Problem: How does the starting design sit on its target, an acylphosphatase from Archaea?

Solution: The target is a small enzyme that splits acyl phosphates, and the chain used here may be only one domain of it. The binder is a nanobody. Every structure and every outcome below is computed, not measured, so each statement about binding is a prediction.

Target sequence: MIRAHVIFEGKVQGVYFRAFVKKISDEMGINGWVKNLSDGNVEAVFEGEKDIVEKVIERCSTEHPRAIVRNTKISWEEPEHIIGFEIKY
Starting nanobody sequence: QVQLVESGGGLVQTGGSLRLSCAASGRTFSTYVMGWFRQAPGKEREFVSSITGKGNIMFYANSVKGRFTISRDNAKNTVYLQMNSLKAEDTAVYYCAAADDYYFSGSDPRKADYWGQGTQVTVSS

Predicted structure:
Amino acid sequence: MIRAHVIFEGKVQGVYFRAFVKKISDEMGINGWVKNLSDGNVEAVFEGEKDIVEKVIERCSTEHPRAIVRNTKISWEEPEHIIGFEIKY
Amino acid sequence: QVQLVESGGGLVQTGGSLRLSCAASGRTFSTYVMGWFRQAPGKEREFVSSITGKGNIMFYANSVKGRFTISRDNAKNTVYLQMNSLKAEDTAVYYCAAADDYYFSGSDPRKADYWGQGTQVTVSS
Repeated sequence: MIRAHVIFEGKVQGVYFRAFVKKISDEMGINGWVKNLSDGNVEAVFEGEKDIVEKVIERCSTEHPRAIVRNTKISWEEPEHIIGFEIKY
Repeated sequence: QVQLVESGGGLVQTGGSLRLSCAASGRTFSTYVMGWFRQAPGKEREFVSSITGKGNIMFYANSVKGRFTISRDNAKNTVYLQMNSLKAEDTAVYYCAAADDYYFSGSDPRKADYWGQGTQVTVSS
């Protein structure tokens, strides 16, 4: 069980990116949340098995058909044992 | 065979900045996850930061996020660690490491394939 705090930088707002992040996370059984930041970037937290969390981050960074994720910045944190994956507003 | 050579270490005051470099020689640099680890006296070697081969995904230990920035220049086979807002607890020998892309995050020192010899960073008040 690990927790990743992630900033997705690029053209990531206004393209349904948070819904995409939730969809991938739900499909792969990863808990956490995602929200838009006032600077135009997207912030997320992912909790789960390390290899699966890393794969979710890779997919979110590369697979959205309209978003342009220029950089993805990840920090490891102590898990908070979040249940489910939600979009925060 | 890959050889890694760190540079840029030194003595700096609290609040100051340093930029570490790690020059790599040998095969395709862009296929390695590159990382920085550090070891203070009497402590275990700990993960600091890593960056994927393409340079678009970066990992940080919680203790350095917001202060340190990793980057790489694949044309120069070099990875960098920009260290800002340095604190006494950042004092350590800093090691460059390279891991096969098999280990995406590069955060496990036991999975590193190659290590540099280290560069000393000393932060004094």

Residues are numbered sequentially along each chain. In the starting model, the binder's CDR2 lies along a target strand. Asn56, Met58 and Tyr60 of the binder make backbone-to-backbone hydrogen bonds with the target's Thr72 and Ile74. Between them, Ile57 rests on Thr72, Met58 on Asn71, and Phe59 on Ile74 and Trp76. The binder's framework residue Lys65 touches Ser75 and forms a salt bridge with Glu77. CDR3 reaches a target helix: Phe104 lies against Glu54, Ser105 hydrogen-bonds to Glu54, and Ser107 hydrogen-bonds to Lys50. This design is the first running best.

Problem: Is binding lost with Ser105Val, a swap in CDR3?

Solution: Yes, predicted binding declines, and the running best stays as it is. Ser105 hydrogen-bonds to the target's Glu54. With Val105 the model settles on no reliable placement, so no new contacts can be read. A likely reason is that valine's side chain is nonpolar and cannot hydrogen-bond to a charged glutamate.

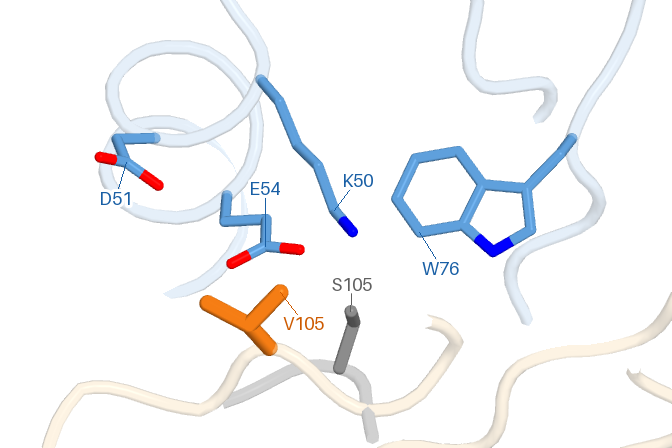
Ser105Val laid onto the earlier design's pose, with the old side chain in gray, the new one in orange, and target residues Lys50, Asp51, Glu54 and Trp76 in blue. Only one of the repeated predictions is pictured each time, with dashes for its possible hydrogen bonds; only those that persist from model to model count as bonds in the text.

Problem: State how the Phe59Tyr swap in CDR2 alters the interaction between the binder and the target.

Solution: It leaves the predicted interaction essentially unaltered, so the running best is kept. Phe59 lies against the target's Ile74 and Trp76, and Tyr59 does the same. Both side chains are aromatic and similar in size, which probably explains why the added hydroxyl makes little difference.

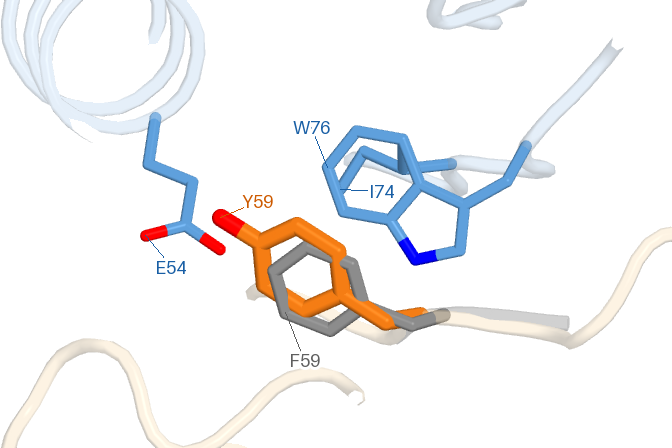
Close-up of Phe59Tyr with target residues Glu54, Ile74 and Trp76.

Problem: When comparing with the running best, does the candidate Asn56Ser + Ser107Glu, one swap in CDR2 and one in CDR3, have improved binding to the target?

Solution: No, predicted binding is on a par, and neither swap is carried forward. Ser56 keeps the backbone-to-backbone bond with the target's Thr72. Glu107 replaces a hydrogen bond to Lys50 with a salt bridge and also reaches Trp76, while the binder's Lys65 gains a hydrogen bond to Ser75. The opposite charges of Glu107 and Lys50 suit each other, but the extra contacts bring no predicted gain for the pair.

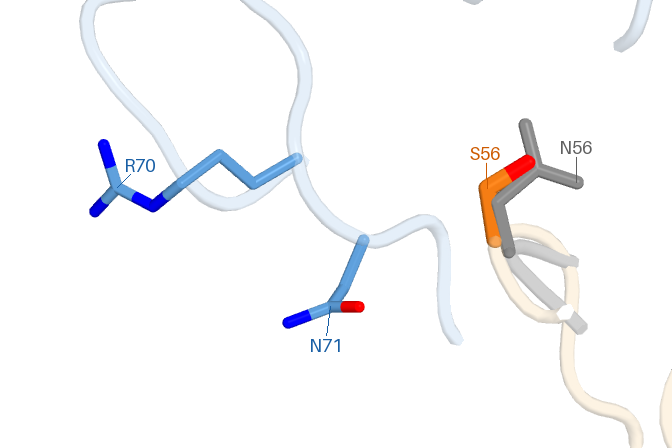
Close-up of Asn56Ser with target residues Arg70 and Asn71.

Problem: Suppose someone swaps in Met58Tyr in CDR2. Is that an upgrade for binding?

Solution: No, it is a predicted downgrade, and methionine stays. Met58 touches the target's Asn71 and pairs by backbone with Thr72 and Ile74. Once tyrosine is there, the modelled pose is too uncertain to say which of these contacts survive. The bulkier, rigid aromatic ring may fit poorly where a flexible chain sat.

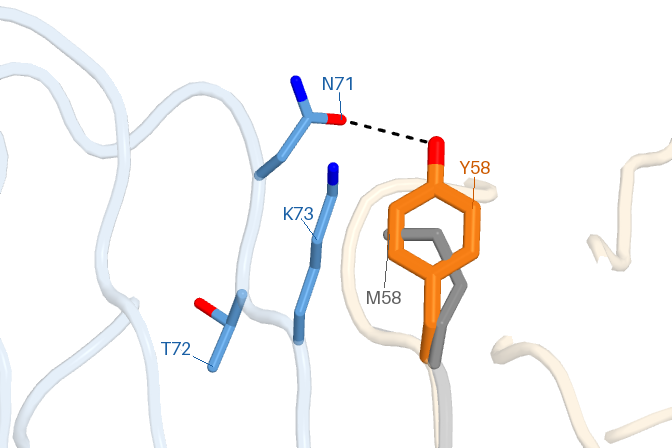
Close-up of Met58Tyr with target residues Asn71, Thr72 and Lys73.

Problem: Is binding lost with Met58Leu, at the same CDR2 position?

Solution: No, predicted binding is preserved, at about the level of the running best, which does not change. Leu58 still touches the target's Asn71 and keeps both backbone pairings, with Thr72 and Ile74. The binder's Lys65 also gains a hydrogen bond to Ser75. Leucine is nonpolar and close to methionine in size, so it plausibly fills the same space.

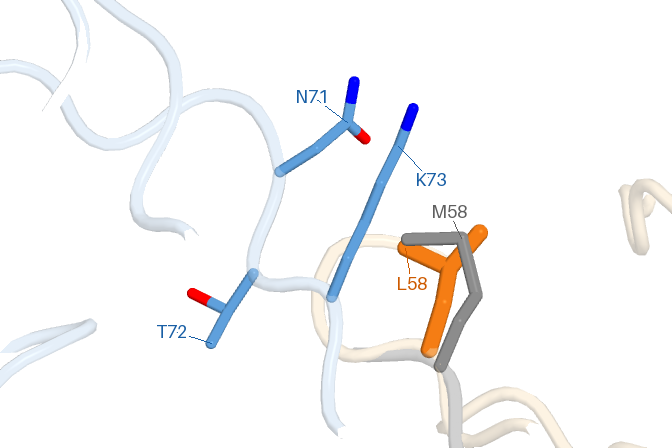
Close-up of Met58Leu with target residues Asn71, Thr72 and Lys73.

Problem: State how the Ser105Met swap in CDR3 alters the interaction between the binder and the target.

Solution: The predicted interaction is diminished, and Ser105 remains in the running best. Serine's hydrogen bond to the target's Glu54 is the contact at stake, and the Met105 model gives no dependable pose to replace it. As with valine, a nonpolar side chain offers Glu54 no hydrogen bond, which may be the cause.

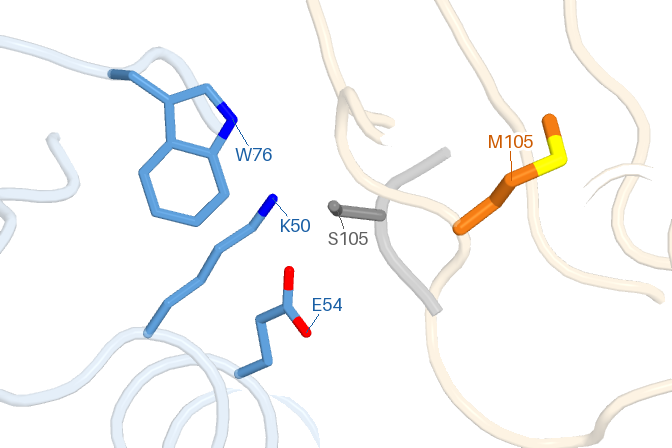
Close-up of Ser105Met with target residues Lys50, Glu54 and Trp76.

Problem: When comparing with the running best, does the candidate Asn56Glu + Phe104Ile, joining CDR2 and CDR3 swaps, have improved binding?

Solution: No, predicted binding has declined, and both swaps are dropped. Before them, Asn56 pairs by backbone with the target's Thr72 and Phe104 lies against Glu54. Afterwards neither residue can be placed with confidence. The new negative charge at 56 may be unwelcome, but this pair alone cannot show which swap does the harm.

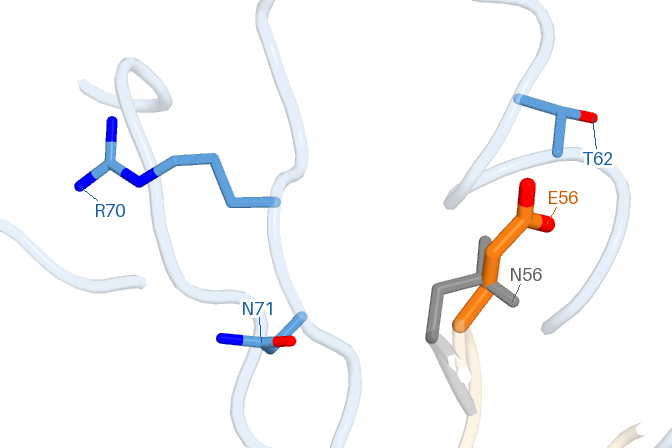
Asn56Glu laid onto the earlier design's pose, with target residues Thr62, Arg70 and Asn71.

Problem: Suppose someone swaps in Asn56Asp, alone, in CDR2. Is that an upgrade for binding?

Solution: No, it is a predicted downgrade, so asparagine stays. Asn56 holds the target's Thr72 through its backbone, and the Asp56 model no longer shows a trustworthy pose. Asparagine and aspartate are nearly the same size, so the added negative charge is the likelier culprit.

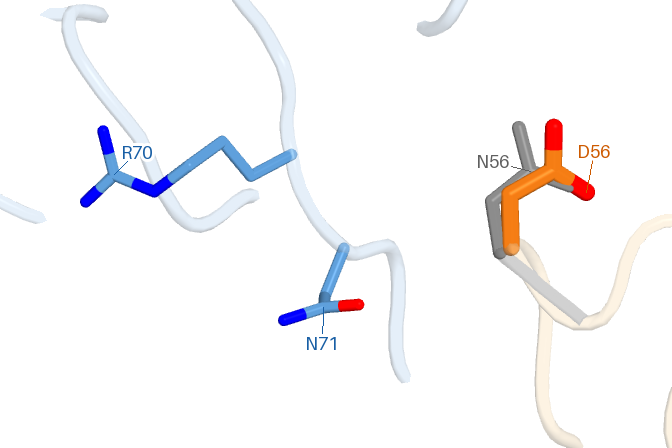
Asn56Asp laid onto the earlier design's pose, with target residues Arg70 and Asn71.

Problem: Is binding lost with Tyr102Arg in CDR3?

Solution: No, it is gained, and by a large predicted margin. Tyr102Arg joins the running best. Neither Tyr102 nor Arg102 holds a steady contact with the target, so the contacts do not explain the gain.

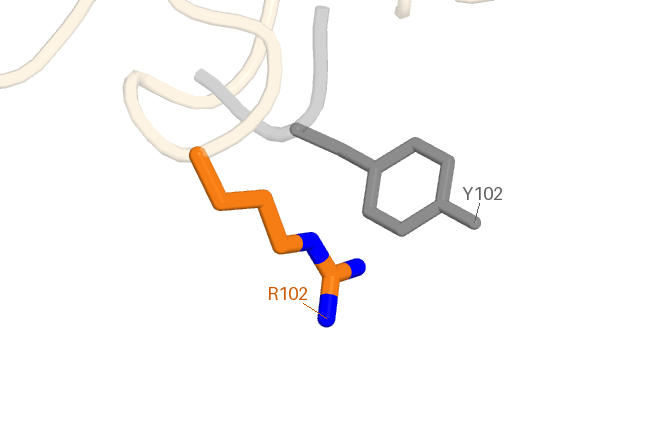
Close-up of Tyr102Arg, where no target residue is close enough to be drawn.

Problem: State how the candidate Ile57Val + Phe59Trp, two swaps in CDR2, alters the interaction between the binder and the target.

Solution: The predicted interaction is greatly diminished, and the running best keeps Ile57 and Phe59. Yet Val57 still touches the target's Thr72, and Trp59 still lies against Ile74 and Trp76. The contact list therefore does not account for the fall. Tryptophan's larger ring system may fit less well than phenylalanine, though the two swaps are not separated here.

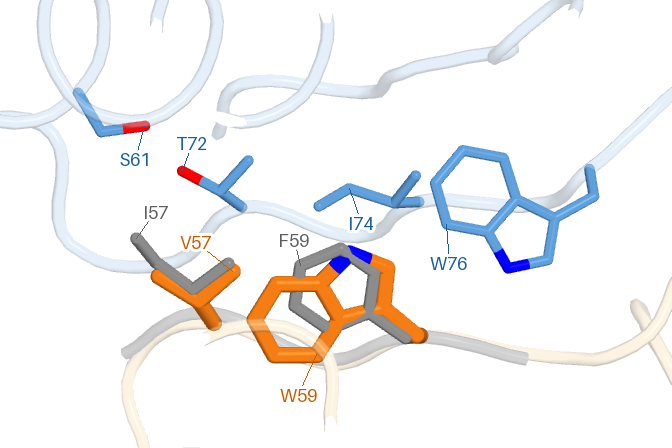
Close-up of Phe59Trp and Ile57Val with target residues Ser61, Thr72, Ile74 and Trp76.

Problem: When comparing with the running best, does the Phe104Lys version, changed in CDR3, have improved binding to the target?

Solution: No, predicted binding is on a par, and phenylalanine is retained. In the current running best, Phe104 has no steady target contact. Lys104 only grazes the target's Asp51 and Glu54, while the binder's Met58 loses its contact with Lys73. Opposite charges should attract, but so slight a contact probably adds little.

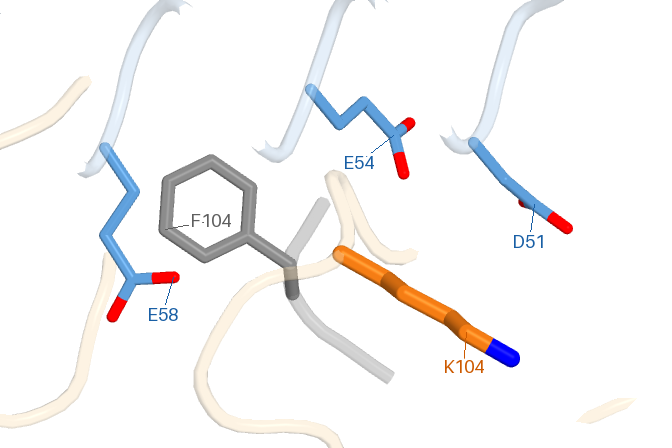
Close-up of Phe104Lys with target residues Asp51, Glu54 and Glu58.

Problem: Suppose someone swaps in Ser107Tyr in CDR3. Is that an upgrade for binding?

Solution: No, it is a predicted downgrade, and Ser107 stays. The serine's hydrogen bond to the target's Lys50 disappears. Tyr107 lies against Trp76 instead, and the binder's Lys65 picks up a hydrogen bond to Ser75. The new aromatic contact apparently does not make up for the lost polar link to Lys50.

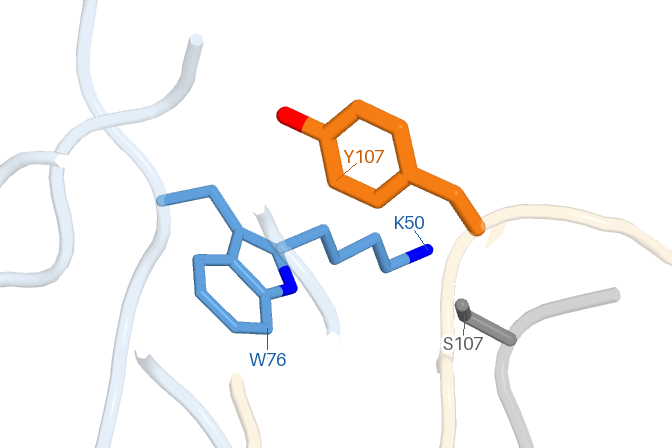
Close-up of Ser107Tyr with target residues Lys50 and Trp76.

Problem: Is binding lost with Ile57His + Ser105Lys, one swap in CDR2 and one in CDR3?

Solution: Yes, predicted binding declines, and neither swap is kept. His57 still touches the target's Thr72 and adds hydrogen bonds to Thr72 and Glu58. Lys105, however, has no steady contact in place of serine's hydrogen bond to Glu54, and Met58 loses Lys73. Losing the Glu54 link may outweigh the gains at 57, though the pair cannot be divided.

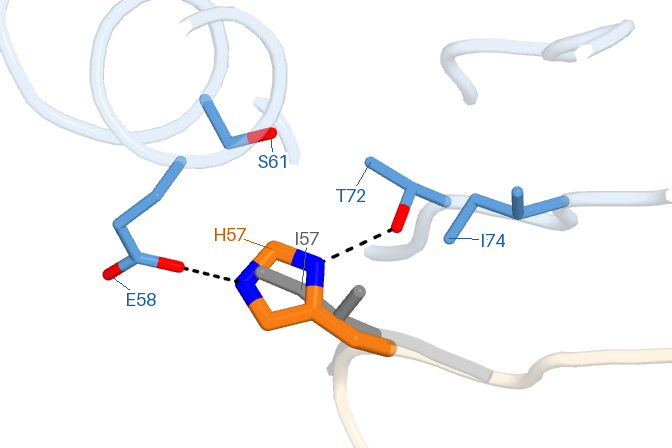
Close-up of Ile57His with target residues Glu58, Ser61, Thr72 and Ile74.

Problem: State how the candidate Phe104Leu + Asp113Leu, two swaps in CDR3, alters the interaction between the binder and the target.

Solution: The predicted interaction is enhanced, and both swaps enter the running best alongside Tyr102Arg. Phe104 has no steady contact beforehand, whereas Leu104 lies against the target's Glu54 and Glu58. Position 113 touches nothing steadily before or after. The smaller leucine may settle better against the helix, but Asp113Leu could also contribute.

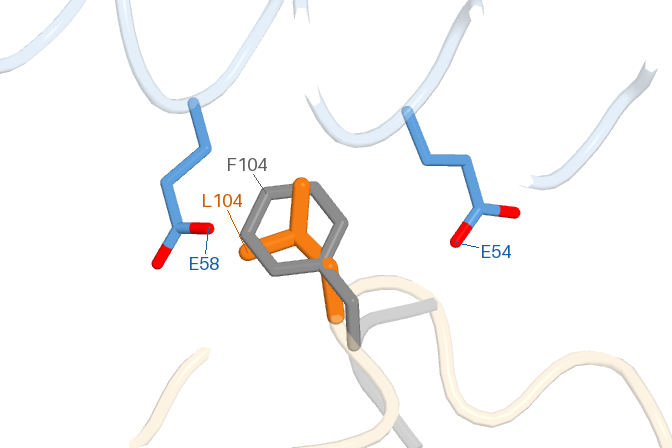
Close-up of Phe104Leu with target residues Glu54 and Glu58.

Problem: When comparing with this new running best, does Ile57Val + Phe59Trp, the CDR2 pair seen earlier, have improved binding?

Solution: No, predicted binding has declined sharply again, and the pair is left out. Val57 keeps the target's Thr72, and Trp59 keeps Ile74 and Trp76. The one listed loss is Leu104's contact with Glu58. Trp59's extra bulk remains a possible cause, but the contacts do not settle it.

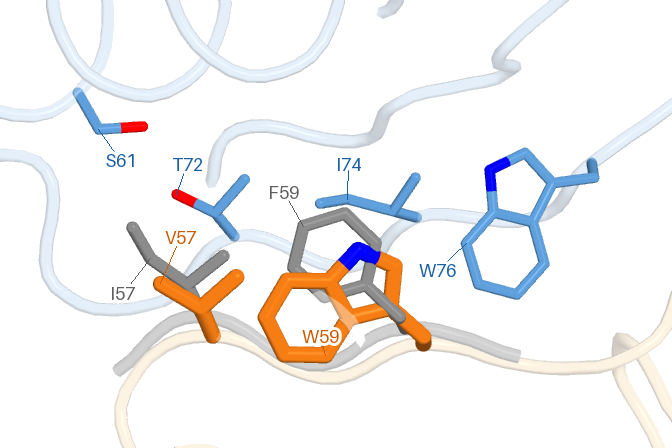
Close-up of Phe59Trp and Ile57Val, on the updated design, with target residues Ser61, Thr72, Ile74 and Trp76.

Problem: Suppose someone swaps in Asp101Ala in CDR3. Is that an upgrade for binding?

Solution: Yes, it is a predicted upgrade, and Asp101Ala is carried forward with the three earlier CDR3 swaps. Neither the aspartate nor the alanine has a steady contact with the target. The swap removes a negative charge, but nothing in the contacts shows why that helps.

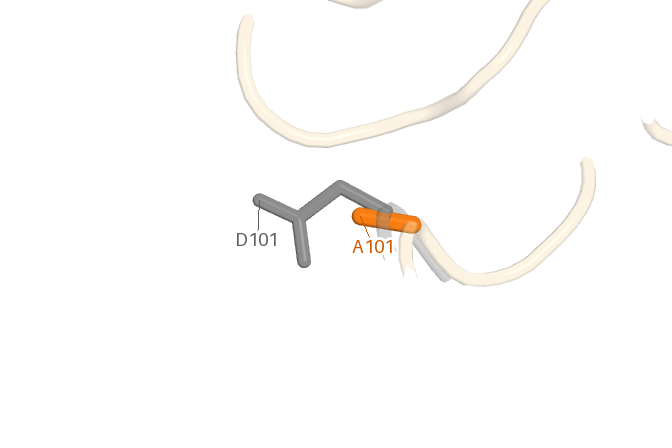
Close-up of Asp101Ala, where no target residue is close enough to be drawn.

Problem: Is binding lost with Asn56Lys + Phe59Met, both in CDR2?

Solution: Yes, predicted binding declines by a large amount, and the running best is untouched. Lys56 keeps its backbone pairing with the target's Thr72, and Met59 touches Glu54 as well as Ile74 and Trp76. Elsewhere, Tyr60 loses a backbone pairing with Trp76, and Ser105 loses its backbone hydrogen bond to Glu54. Those losses may matter more than the added touch, but the blame cannot be split.

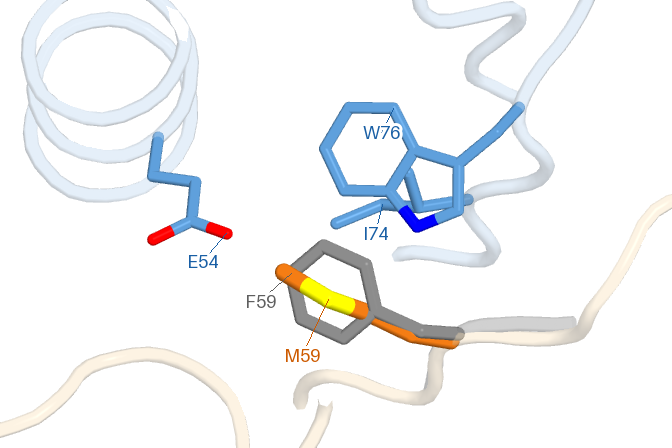
Close-up of Phe59Met with target residues Glu54, Ile74 and Trp76.

Problem: State how the candidate Ile57Gln + Ser105Gly, in CDR2 and CDR3, alters the interaction between the binder and the target.

Solution: The predicted interaction is greatly diminished, and both original residues stay. Ile57's firm contact with the target's Thr72 gives way to faint touches by Gln57 on Glu58, Ser61, Thr72 and Ile74. Ser105 bonds to Glu54 through backbone and side chain, while Gly105 merely brushes it. Glycine has no side chain to hydrogen-bond with, a plausible part of the loss.

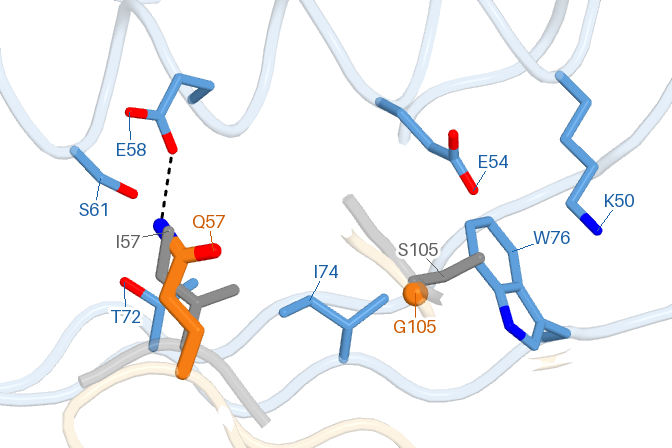
Close-up of Ile57Gln and Ser105Gly with target residues Lys50, Glu54, Glu58, Ser61, Thr72, Ile74 and Trp76.

Problem: When comparing with the running best, does the Ser105Arg version, changed in CDR3, have improved binding to the target?

Solution: No, predicted binding has declined by a wide margin, and serine stays. Arg105 gains a salt bridge with the target's Glu54 but also presses on Lys50, which carries the same positive charge. Tyr60 gains Lys73 and Lys65 gains Ser75, yet Tyr60 loses its backbone pairing with Trp76 and Leu104 loses Glu58. Arginine's bulk probably disturbs more than its charge repays.

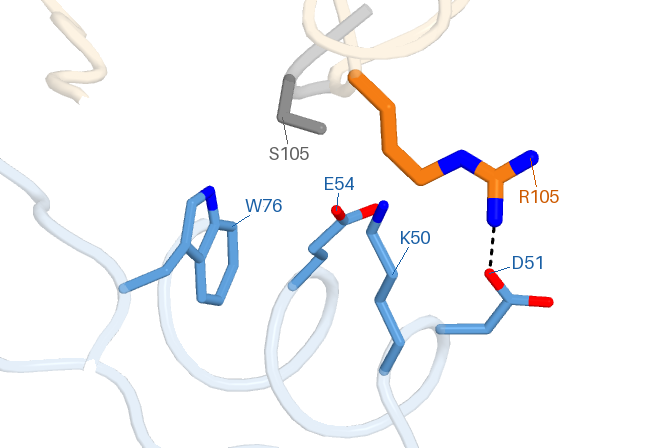
Close-up of Ser105Arg with target residues Lys50, Asp51, Glu54 and Trp76.

Problem: Which design stands as the overall best?

Solution: It is the start plus Asp101Ala + Tyr102Arg + Phe104Leu + Asp113Leu, and it is predicted to bind far better than the start.

Final nanobody sequence: QVQLVESGGGLVQTGGSLRLSCAASGRTFSTYVMGWFRQAPGKEREFVSSITGKGNIMFYANSVKGRFTISRDNAKNTVYLQMNSLKAEDTAVYYCAAADARYLSGSDPRKALYWGQGTQVTVSS

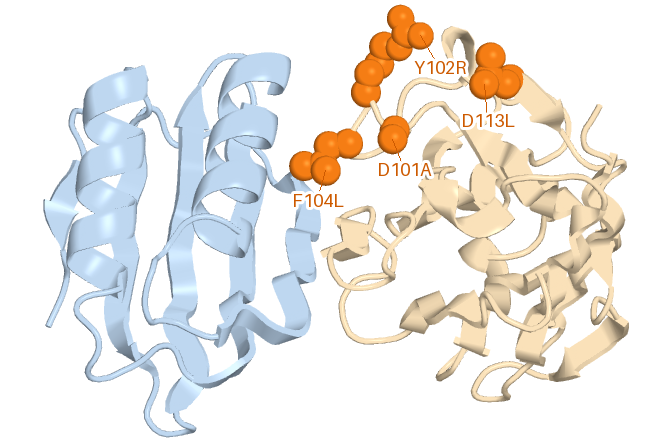
The whole final complex, with the target in pale blue, the binder in pale orange, and the side chains that differ from the start as orange spheres.

Problem: What does this target want from a binder?

Solution: The predictions favor a CDR2 strand that pairs by backbone with Thr72 and Ile74 of the target. At 56, a small neutral residue looks safest: asparagine and serine hold up, aspartate alone does not, and glutamate and lysine appear only in losing pairs. At 58, a flexible or compact nonpolar chain is favored over tyrosine. At 59, phenylalanine or tyrosine suits Ile74 and Trp76, while tryptophan and methionine come with large predicted losses, always beside another swap. Isoleucine at 57 is worth keeping, although its replacements are never tested alone.

On the helix side, serine at 105 is the clearest preference. It links to Glu54, and every replacement fares worse, including valine, methionine and arginine on their own. Position 107 should offer Lys50 a polar or negative partner; tyrosine does not. Leucine at 104 is favored for its contact with Glu54 and Glu58, with the doubt that it arrives together with Asp113Leu.

Finally, arginine at 102 and alanine at 101 are each favored alone without touching the target steadily, so residues beyond the contact surface deserve testing too. The converse also holds: a new salt bridge or extra contact does not by itself predict better binding.